Interviewer: The target is glutamyl-tRNA synthetase from Gammaproteobacteria: MARQPLEVVRDKLAAISDWTAENVHHAIQATADELEVGMGKVGMPLRVAVTGVGQSPALDVTVHAIGKSRSVDRINKALAFIAEREGQAS

The starting antibody Fv, numbered sequentially along each chain, is: VH: QVQLQESGPGLVKPSETLSLTCTVSGYSISNGAYWGWIRQPPGKGLEWIGSIYHGERPNYNPSLKTRVTISVDTSKNQFSLKLSSVTAADTAVYYCARLPDGINLPENGDDDELNIWGQGTMVTVSS VL: QSALTQPPSASGSPGQSVTISCTGTSSDDVRINDVSWYQQHPGKAPKLMIYEVSERLSGVPDRFSGSKSGNTASLTVSGLQAEDEADYYCSSTTRNTEWVFGGGTKLTVL

This is the structural model for those sequences.
Amino acid sequence: MARQPLEVVRDKLAAISDWTAENVHHAIQATADELEVGMGKVGMPLRVAVTGVGQSPALDVTVHAIGKSRSVDRINKALAFIAEREGQAS
Amino acid sequence: QVQLQESGPGLVKPSETLSLTCTVSGYSISNGAYWGWIRQPPGKGLEWIGSIYHGERPNYNPSLKTRVTISVDTSKNQFSLKLSSVTAADTAVYYCARLPDGINLPENGDDDELNIWGQGTMVTVSS
Amino acid sequence: QSALTQPPSASGSPGQSVTISCTGTSSDDVRINDVSWYQQHPGKAPKLMIYEVSERLSGVPDRFSGSKSGNTASLTVSGLQAEDEADYYCSSTTRNTEWVFGGGTKLTVL
Repeated sequence: MARQPLEVVRDKLAAISDWTAENVHHAIQATADELEVGMGKVGMPLRVAVTGVGQSPALDVTVHAIGKSRSVDRINKALAFIAEREGQAS
Repeated sequence: QVQLQESGPGLVKPSETLSLTCTVSGYSISNGAYWGWIRQPPGKGLEWIGSIYHGERPNYNPSLKTRVTISVDTSKNQFSLKLSSVTAADTAVYYCARLPDGINLPENGDDDELNIWGQGTMVTVSS
Repeated sequence: QSALTQPPSASGSPGQSVTISCTGTSSDDVRINDVSWYQQHPGKAPKLMIYEVSERLSGVPDRFSGSKSGNTASLTVSGLQAEDEADYYCSSTTRNTEWVFGGGTKLTVL
């Protein structure tokens, strides 16, 4: 389930004060560390949320180029989609 | 199909610079992946030398970093290793490889894209 | 010495199971959740078998499995076969994006 990785990484991305690819990388890493999972368990749902695909250039560089506001917005849209699907299944 | 091929001299004199090139085919080195150099002395284990992610500074093994330079030539789809001031302790098989990084794994795994190693090239440091 | 410690050898008879451990041994912040396992036959390059602790590459038999507990990752080879005789390395990264290999384990099939 991709809900928790997206919620945590969204919050860490939003909290970045100096928006750089390096700090985006650190946010992804901190998310994986908090959840006690490998980096791929955060990176894959994040990549899909912000780009719509499972493969892309370096994720940290891509998220940086997209920008903080747009990245957070895309993550929120992905979370809303997940919540709607979970509500329909119940 | 992704392939990696090491090239360079197999014999290097002490105090000189070991220089190797890895040619990548079937995949652009500008795409998200870590490209690494790993060595293995005869009968010994694997030692990571360093790696590079396109567009970023290379990372080096701290025990070697004062002697190591890794660089990329995107026009030739190659990355290279220079190891200066070599001694007999640098005699090893040298591999280039794509290293797993967690962020750039394919959603539906394809063996050709996950982790590819070159065949390795023996470099001997001898007078 | 490596930040990942493996036993230097392991052995088992055909059909048995063998487990090889890989333990983080330092404050280098080795990321145990990103451990990979490589198999190396003599004269050959290492071959990636498992990544992110337990994710088996396509074409790798399901008798190879990975797990972790605490700061130790494990590779288990069940239904041991003669061709499983090889050297096995664990590897992971640090928080500084530095790769580390364990010292290697020579697996002997008796």

Designer: All structures and binding effects here are computed, so they are plausible estimates rather than measurements.

Interviewer: What do heavy I103E and E107P do in the first trial?

Designer: They are predicted to boost binding, and both enter the baseline. In CDR-H3, Ile103 lies against target His25 and Met39. Glu103 hydrogen-bonds to His25, retains Met39 and reaches Ile28 and Leu59, though it nears the like-charged Asp60. Pro107 meets target Gln55, where Glu107 had no steady partner. Either change could be responsible.

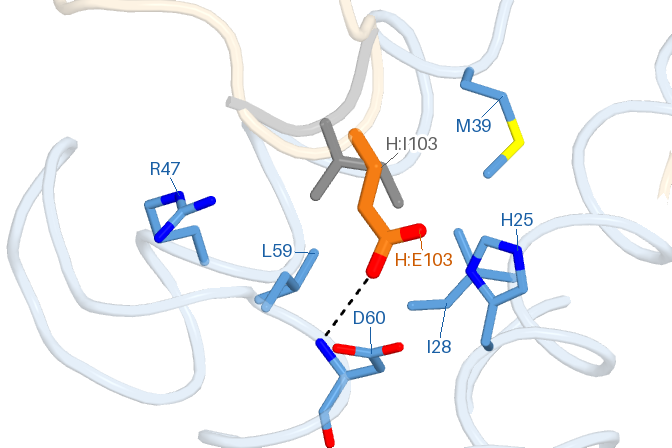
Heavy I103E by target His25, Met39 and Asp60, with the old side chain gray, the new orange and the target blue. In every panel, a dashed line is a polar contact in that particular model; the text counts only contacts that most of the models share.

Interviewer: What about heavy G32D with light D34E?

Designer: Predicted binding is greatly reduced, with no reliable placement of the antibody. Light Asp34, in CDR-L1, hydrogen-bonds to the backbone of target Met39, and glutamate may be too long for that. Heavy Gly32 has no steady contact, but replacing it could strain CDR-H1.

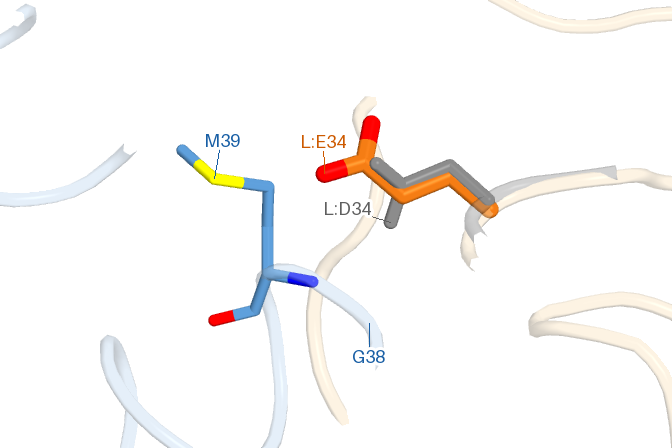
Light D34E, overlaid on the earlier pose, by target Gly38 and Met39.

Interviewer: And heavy Y53A with light E52Q?

Designer: The modelled interface deteriorates sharply, leaving the binding position uncertain. Heavy Tyr53, in CDR-H2, bonds to the backbone of target Ala58, and light Glu52, in CDR-L2, to that of Gly40. Alanine removes the ring and hydroxyl, while glutamine loses a charge that probably suits backbone NH groups.

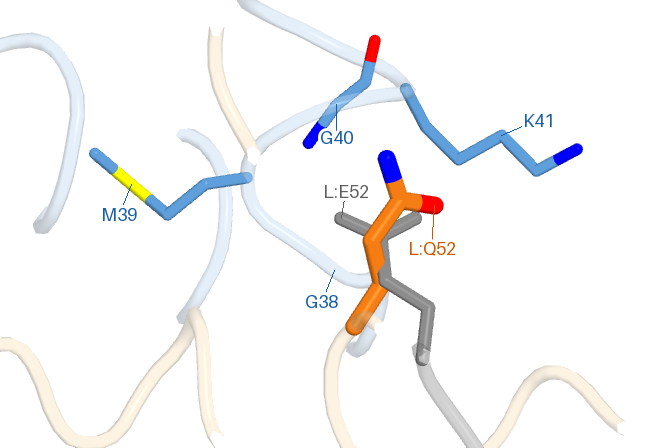
Light E52Q near target Gly38, Met39 and Gly40.

Interviewer: How do heavy E103M and P106I fare?

Designer: The predicted effect is negative. Met103 keeps nonpolar contacts but loses the hydrogen bonds to target His25 and Arg47. Ile106, like the proline, only grazes the target. The antibody shifts, and heavy Asn104 also loses its bond to Arg47, so greasier side chains seem a poor trade here.

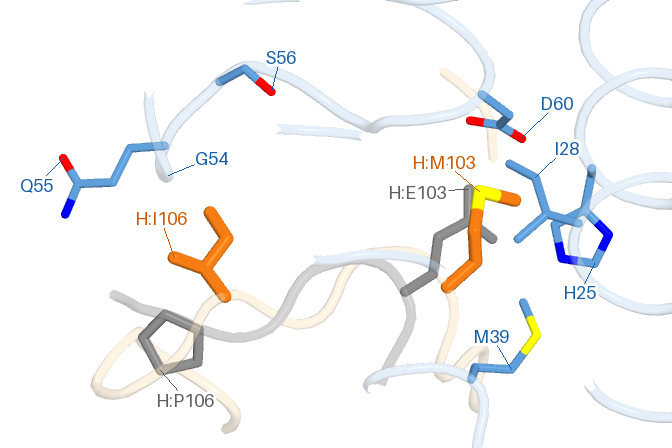
Heavy E103M and P106I near target His25, Met39, Gln55 and Asp60.

Interviewer: Suppose we take heavy Y53L and L105I.

Designer: Predicted binding is essentially unchanged, so the baseline stays. Leu53 still rests against target Ala58 without tyrosine's hydrogen bond, suggesting that bulk matters more than the hydroxyl at this stage. Heavy position 105 skims target Gly40 and Met44 either way.

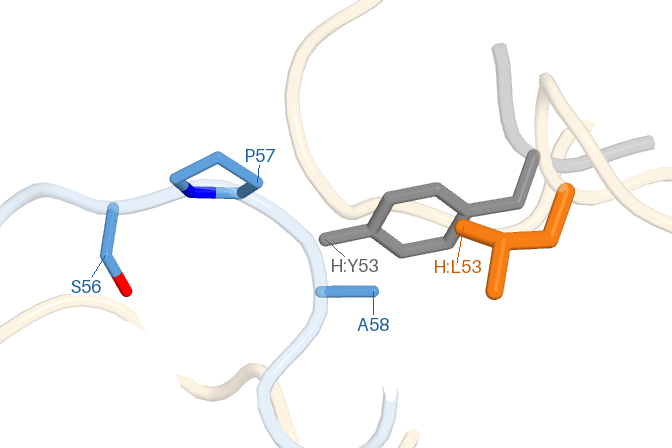
Heavy Y53L beside target Pro57 and Ala58.

Interviewer: What follows from heavy N108L and light D34N?

Designer: This is expected to be a much weaker binder, with no dependable docking. Heavy Asn108 only brushes target Met44. Light Asn34 keeps aspartate's size but drops its charge, which may weaken the hold on the Met39 backbone, though the two changes can't be separated.

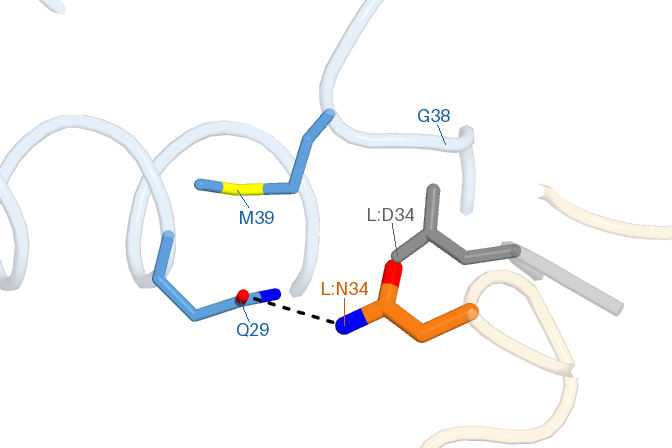
Light D34N near target Gln29, Gly38 and Met39.

Interviewer: And heavy L105F with light R95D?

Designer: They are predicted to diminish binding severely, and no convincing complex forms. Light Arg95, in CDR-L3, makes a salt bridge with target Asp33, which aspartate would presumably repel. Heavy Phe105 might also crowd target Gly40 and Met44.

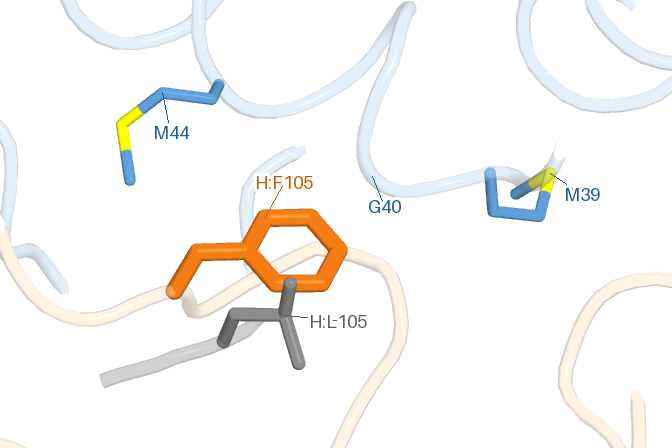
Heavy L105F by target Met39, Gly40 and Met44.

Interviewer: What happens with heavy P58I and light L57P?

Designer: The modelled interface improves, and both are carried forward. Neither position touches the target steadily, before or after, so the effect is presumably indirect, perhaps through loop shape. Heavy Tyr53 switches its hydrogen bond from target Ala58 to Asp60, heavy Arg57 forms a salt bridge with Asp60, and heavy His54 meets target Val61.

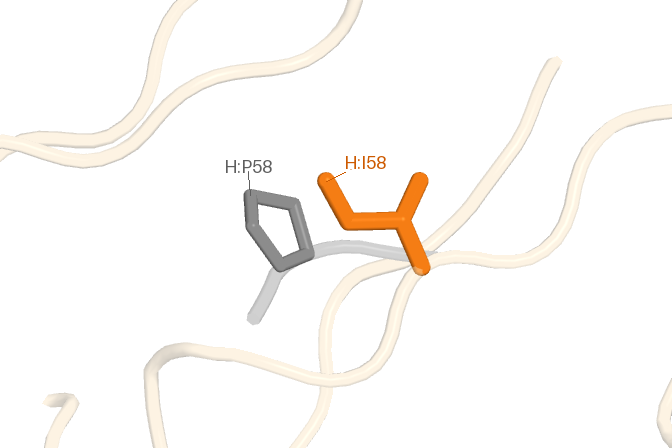
Heavy P58I, with no target residue close enough to draw.

Interviewer: How about light N33Y and E52D?

Designer: Predicted binding is reduced. Light Asn33 rests on target Val37, and tyrosine adds contact with Glu36 and hydrogen bonds to target Asp33 and Gly38. Light Asp52 preserves the bond to target Gly40. Light Asp34 loses some contact with target Met39, but the contacts don't clearly explain the decline.

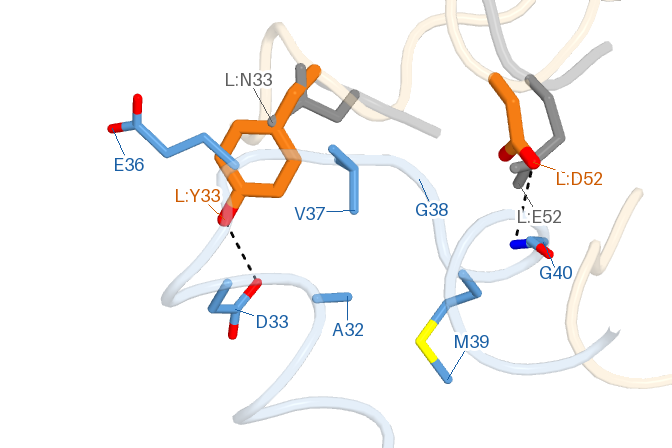
Light N33Y and E52D along target Asp33, Val37, Gly38 and Gly40.

Interviewer: What do heavy P107G and light R95L give?

Designer: The predicted effect is strongly negative, with the pose unresolved. Heavy Pro107 sits against target Gly54 and Gln55, and glycine likely loosens the loop. Light Arg95 only grazes target Asp33 in this baseline, but leucine removes a positive charge near that acid.

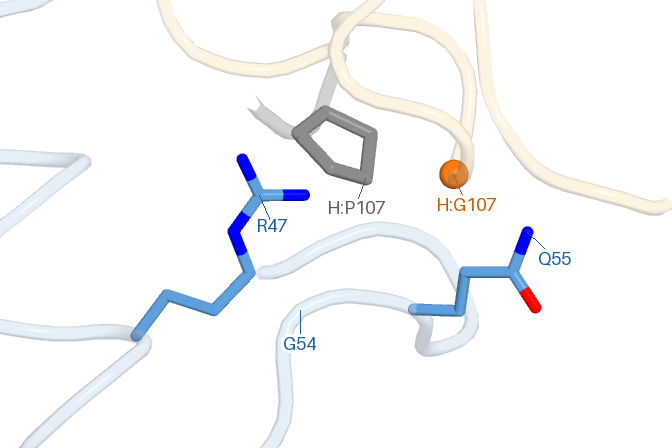
Heavy P107G, overlaid on the earlier pose, near target Gly54 and Gln55.

Interviewer: And heavy G102E with light R31D?

Designer: Expect a far weaker binder, which the prediction can't place reliably. Light Arg31 pairs with target Asp33 and lies along Gln29 and Met39, so aspartate probably turns attraction into repulsion. Heavy Gly102 skirts target Met39 and Gly40, where glutamate may not fit.

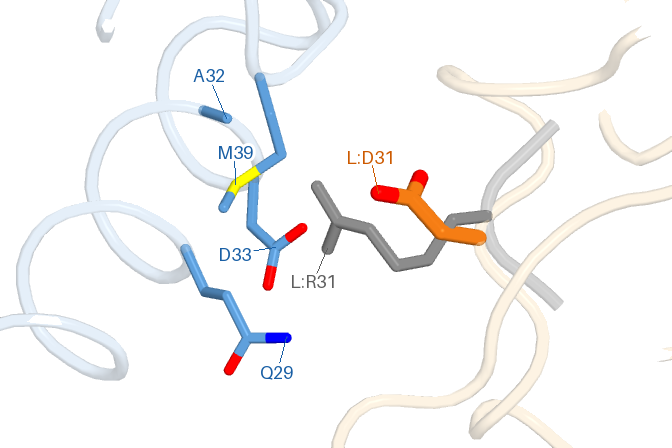
Light R31D by target Gln29, Asp33 and Met39.

Interviewer: What comes of light N33S and T97D?

Designer: Predicted binding is improved, and both join the baseline. Light Ser33 keeps the contact with target Val37 and adds a hydrogen bond to the Glu36 backbone. Light Thr97 hardly reaches target His25, whereas Asp97 hydrogen-bonds to both His25 and Gln29. Both short polar side chains plausibly contribute.

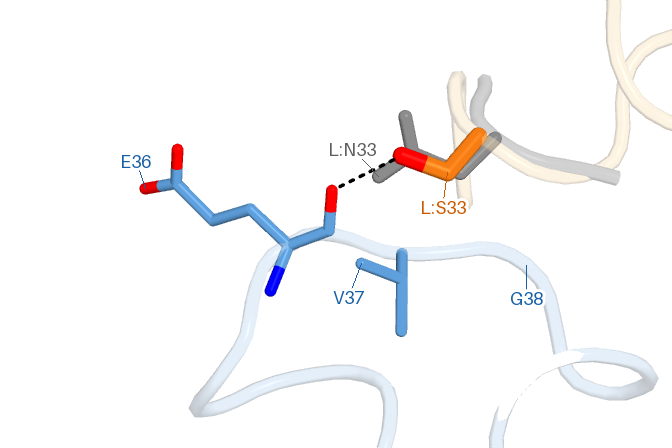
Light N33S beside target Glu36, Val37 and Gly38.

Interviewer: What about heavy E103D and P107Q?

Designer: The modelled interface deteriorates greatly. The shorter Asp103 still bonds to target His25 but loses Ile28, Met39 and Leu59, while staying near Asp60. Gln107 leaves target Gly54 and Gln55 for Met44, and heavy Gly102 loses its backbone bond to target Gly40. Glutamate's reach and proline's rigidity may both matter.

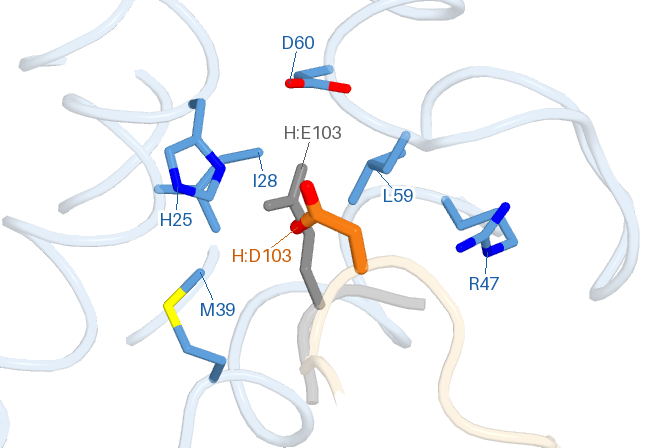
Heavy E103D among target His25, Ile28, Met39, Leu59 and Asp60.

Interviewer: And light D34R with D97L?

Designer: They are predicted to diminish binding substantially. Light Arg34 gains a salt bridge with target Asp33 but gives up the Met39 backbone bond. Leu97 cannot hydrogen-bond to target His25 or Gln29, and heavy Arg57 trades target Asp60 for Glu22. The new pairings apparently don't repay the losses.

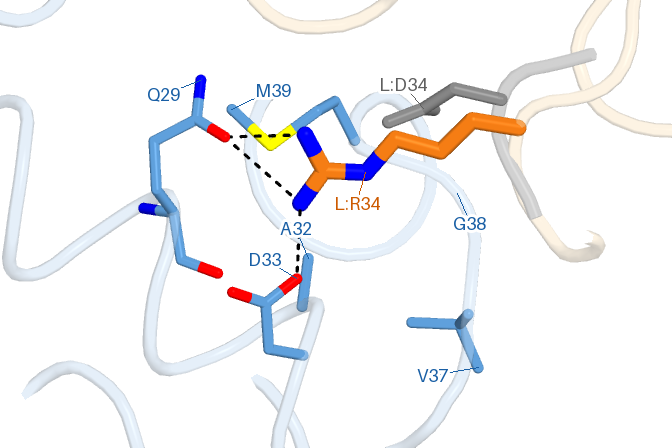
Light D34R near target Gln29, Asp33 and Met39.

Interviewer: How do heavy Y53A and light R31D do together?

Designer: Predicted binding is much reduced, with no trustworthy pose. Heavy Ala53 cannot make tyrosine's bond to target Asp60, and light Asp31 forfeits the salt bridge to target Asp33. Each has appeared in another poor pairing, but neither is seen alone.

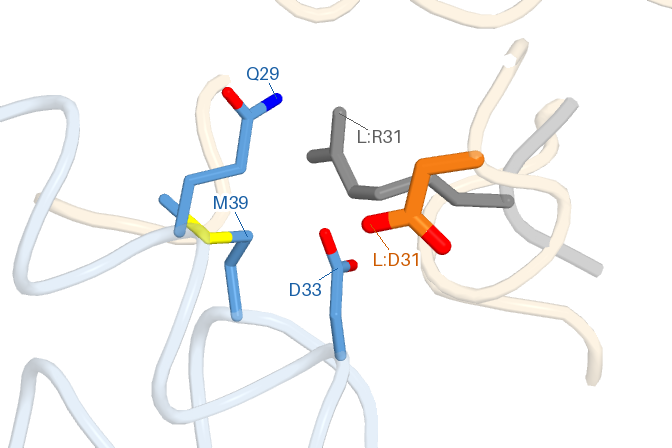
Light R31D facing target Gln29, Asp33 and Met39.

Interviewer: Which design is best overall?

Designer: The one carrying heavy P58I, I103E and E107P with light N33S, L57P and T97D. It is expected to be a much stronger binder than the start, with moderate confidence in its modelled interface: VH: QVQLQESGPGLVKPSETLSLTCTVSGYSISNGAYWGWIRQPPGKGLEWIGSIYHGERINYNPSLKTRVTISVDTSKNQFSLKLSSVTAADTAVYYCARLPDGENLPPNGDDDELNIWGQGTMVTVSS VL: QSALTQPPSASGSPGQSVTISCTGTSSDDVRISDVSWYQQHPGKAPKLMIYEVSERPSGVPDRFSGSKSGNTASLTVSGLQAEDEADYYCSSTTRNDEWVFGGGTKLTVL

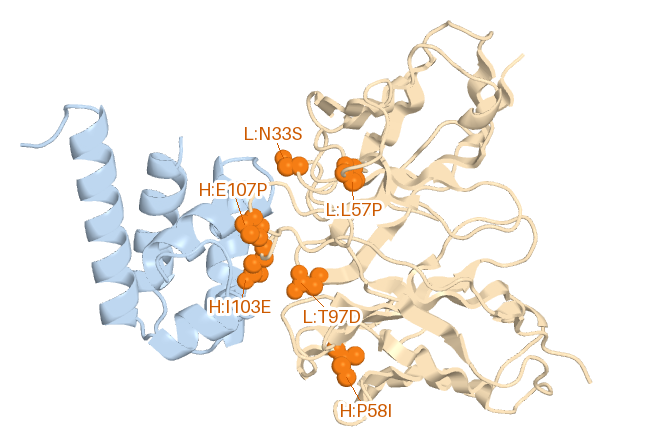
The final complex, target pale blue and antibody pale orange, with changed side chains as orange spheres.

Interviewer: So what does this target want?

Designer: The predictions favor positive partners for its acids: light Arg31 and Arg95 for target Asp33, and heavy Arg57, supported by a bulky Tyr53, for target Asp60. The target backbone from Glu36 to Gly40 suits a small polar light Ser33, acidic light Asp34 and Glu52, and a compact heavy Gly102. Target His25 takes hydrogen bonds from light Asp97 and heavy Glu103, which is long enough to reach nonpolar neighbors too, while a rigid heavy Pro107 fits against target Gly54 and Gln55.

Since every change comes paired, the cautions are inferences. Avoid acids facing target Asp33, altering light Asp34, stripping heavy position 53 to alanine, shortening heavy Glu103 or replacing heavy Pro107. Extra contacts alone don't guarantee better predicted binding.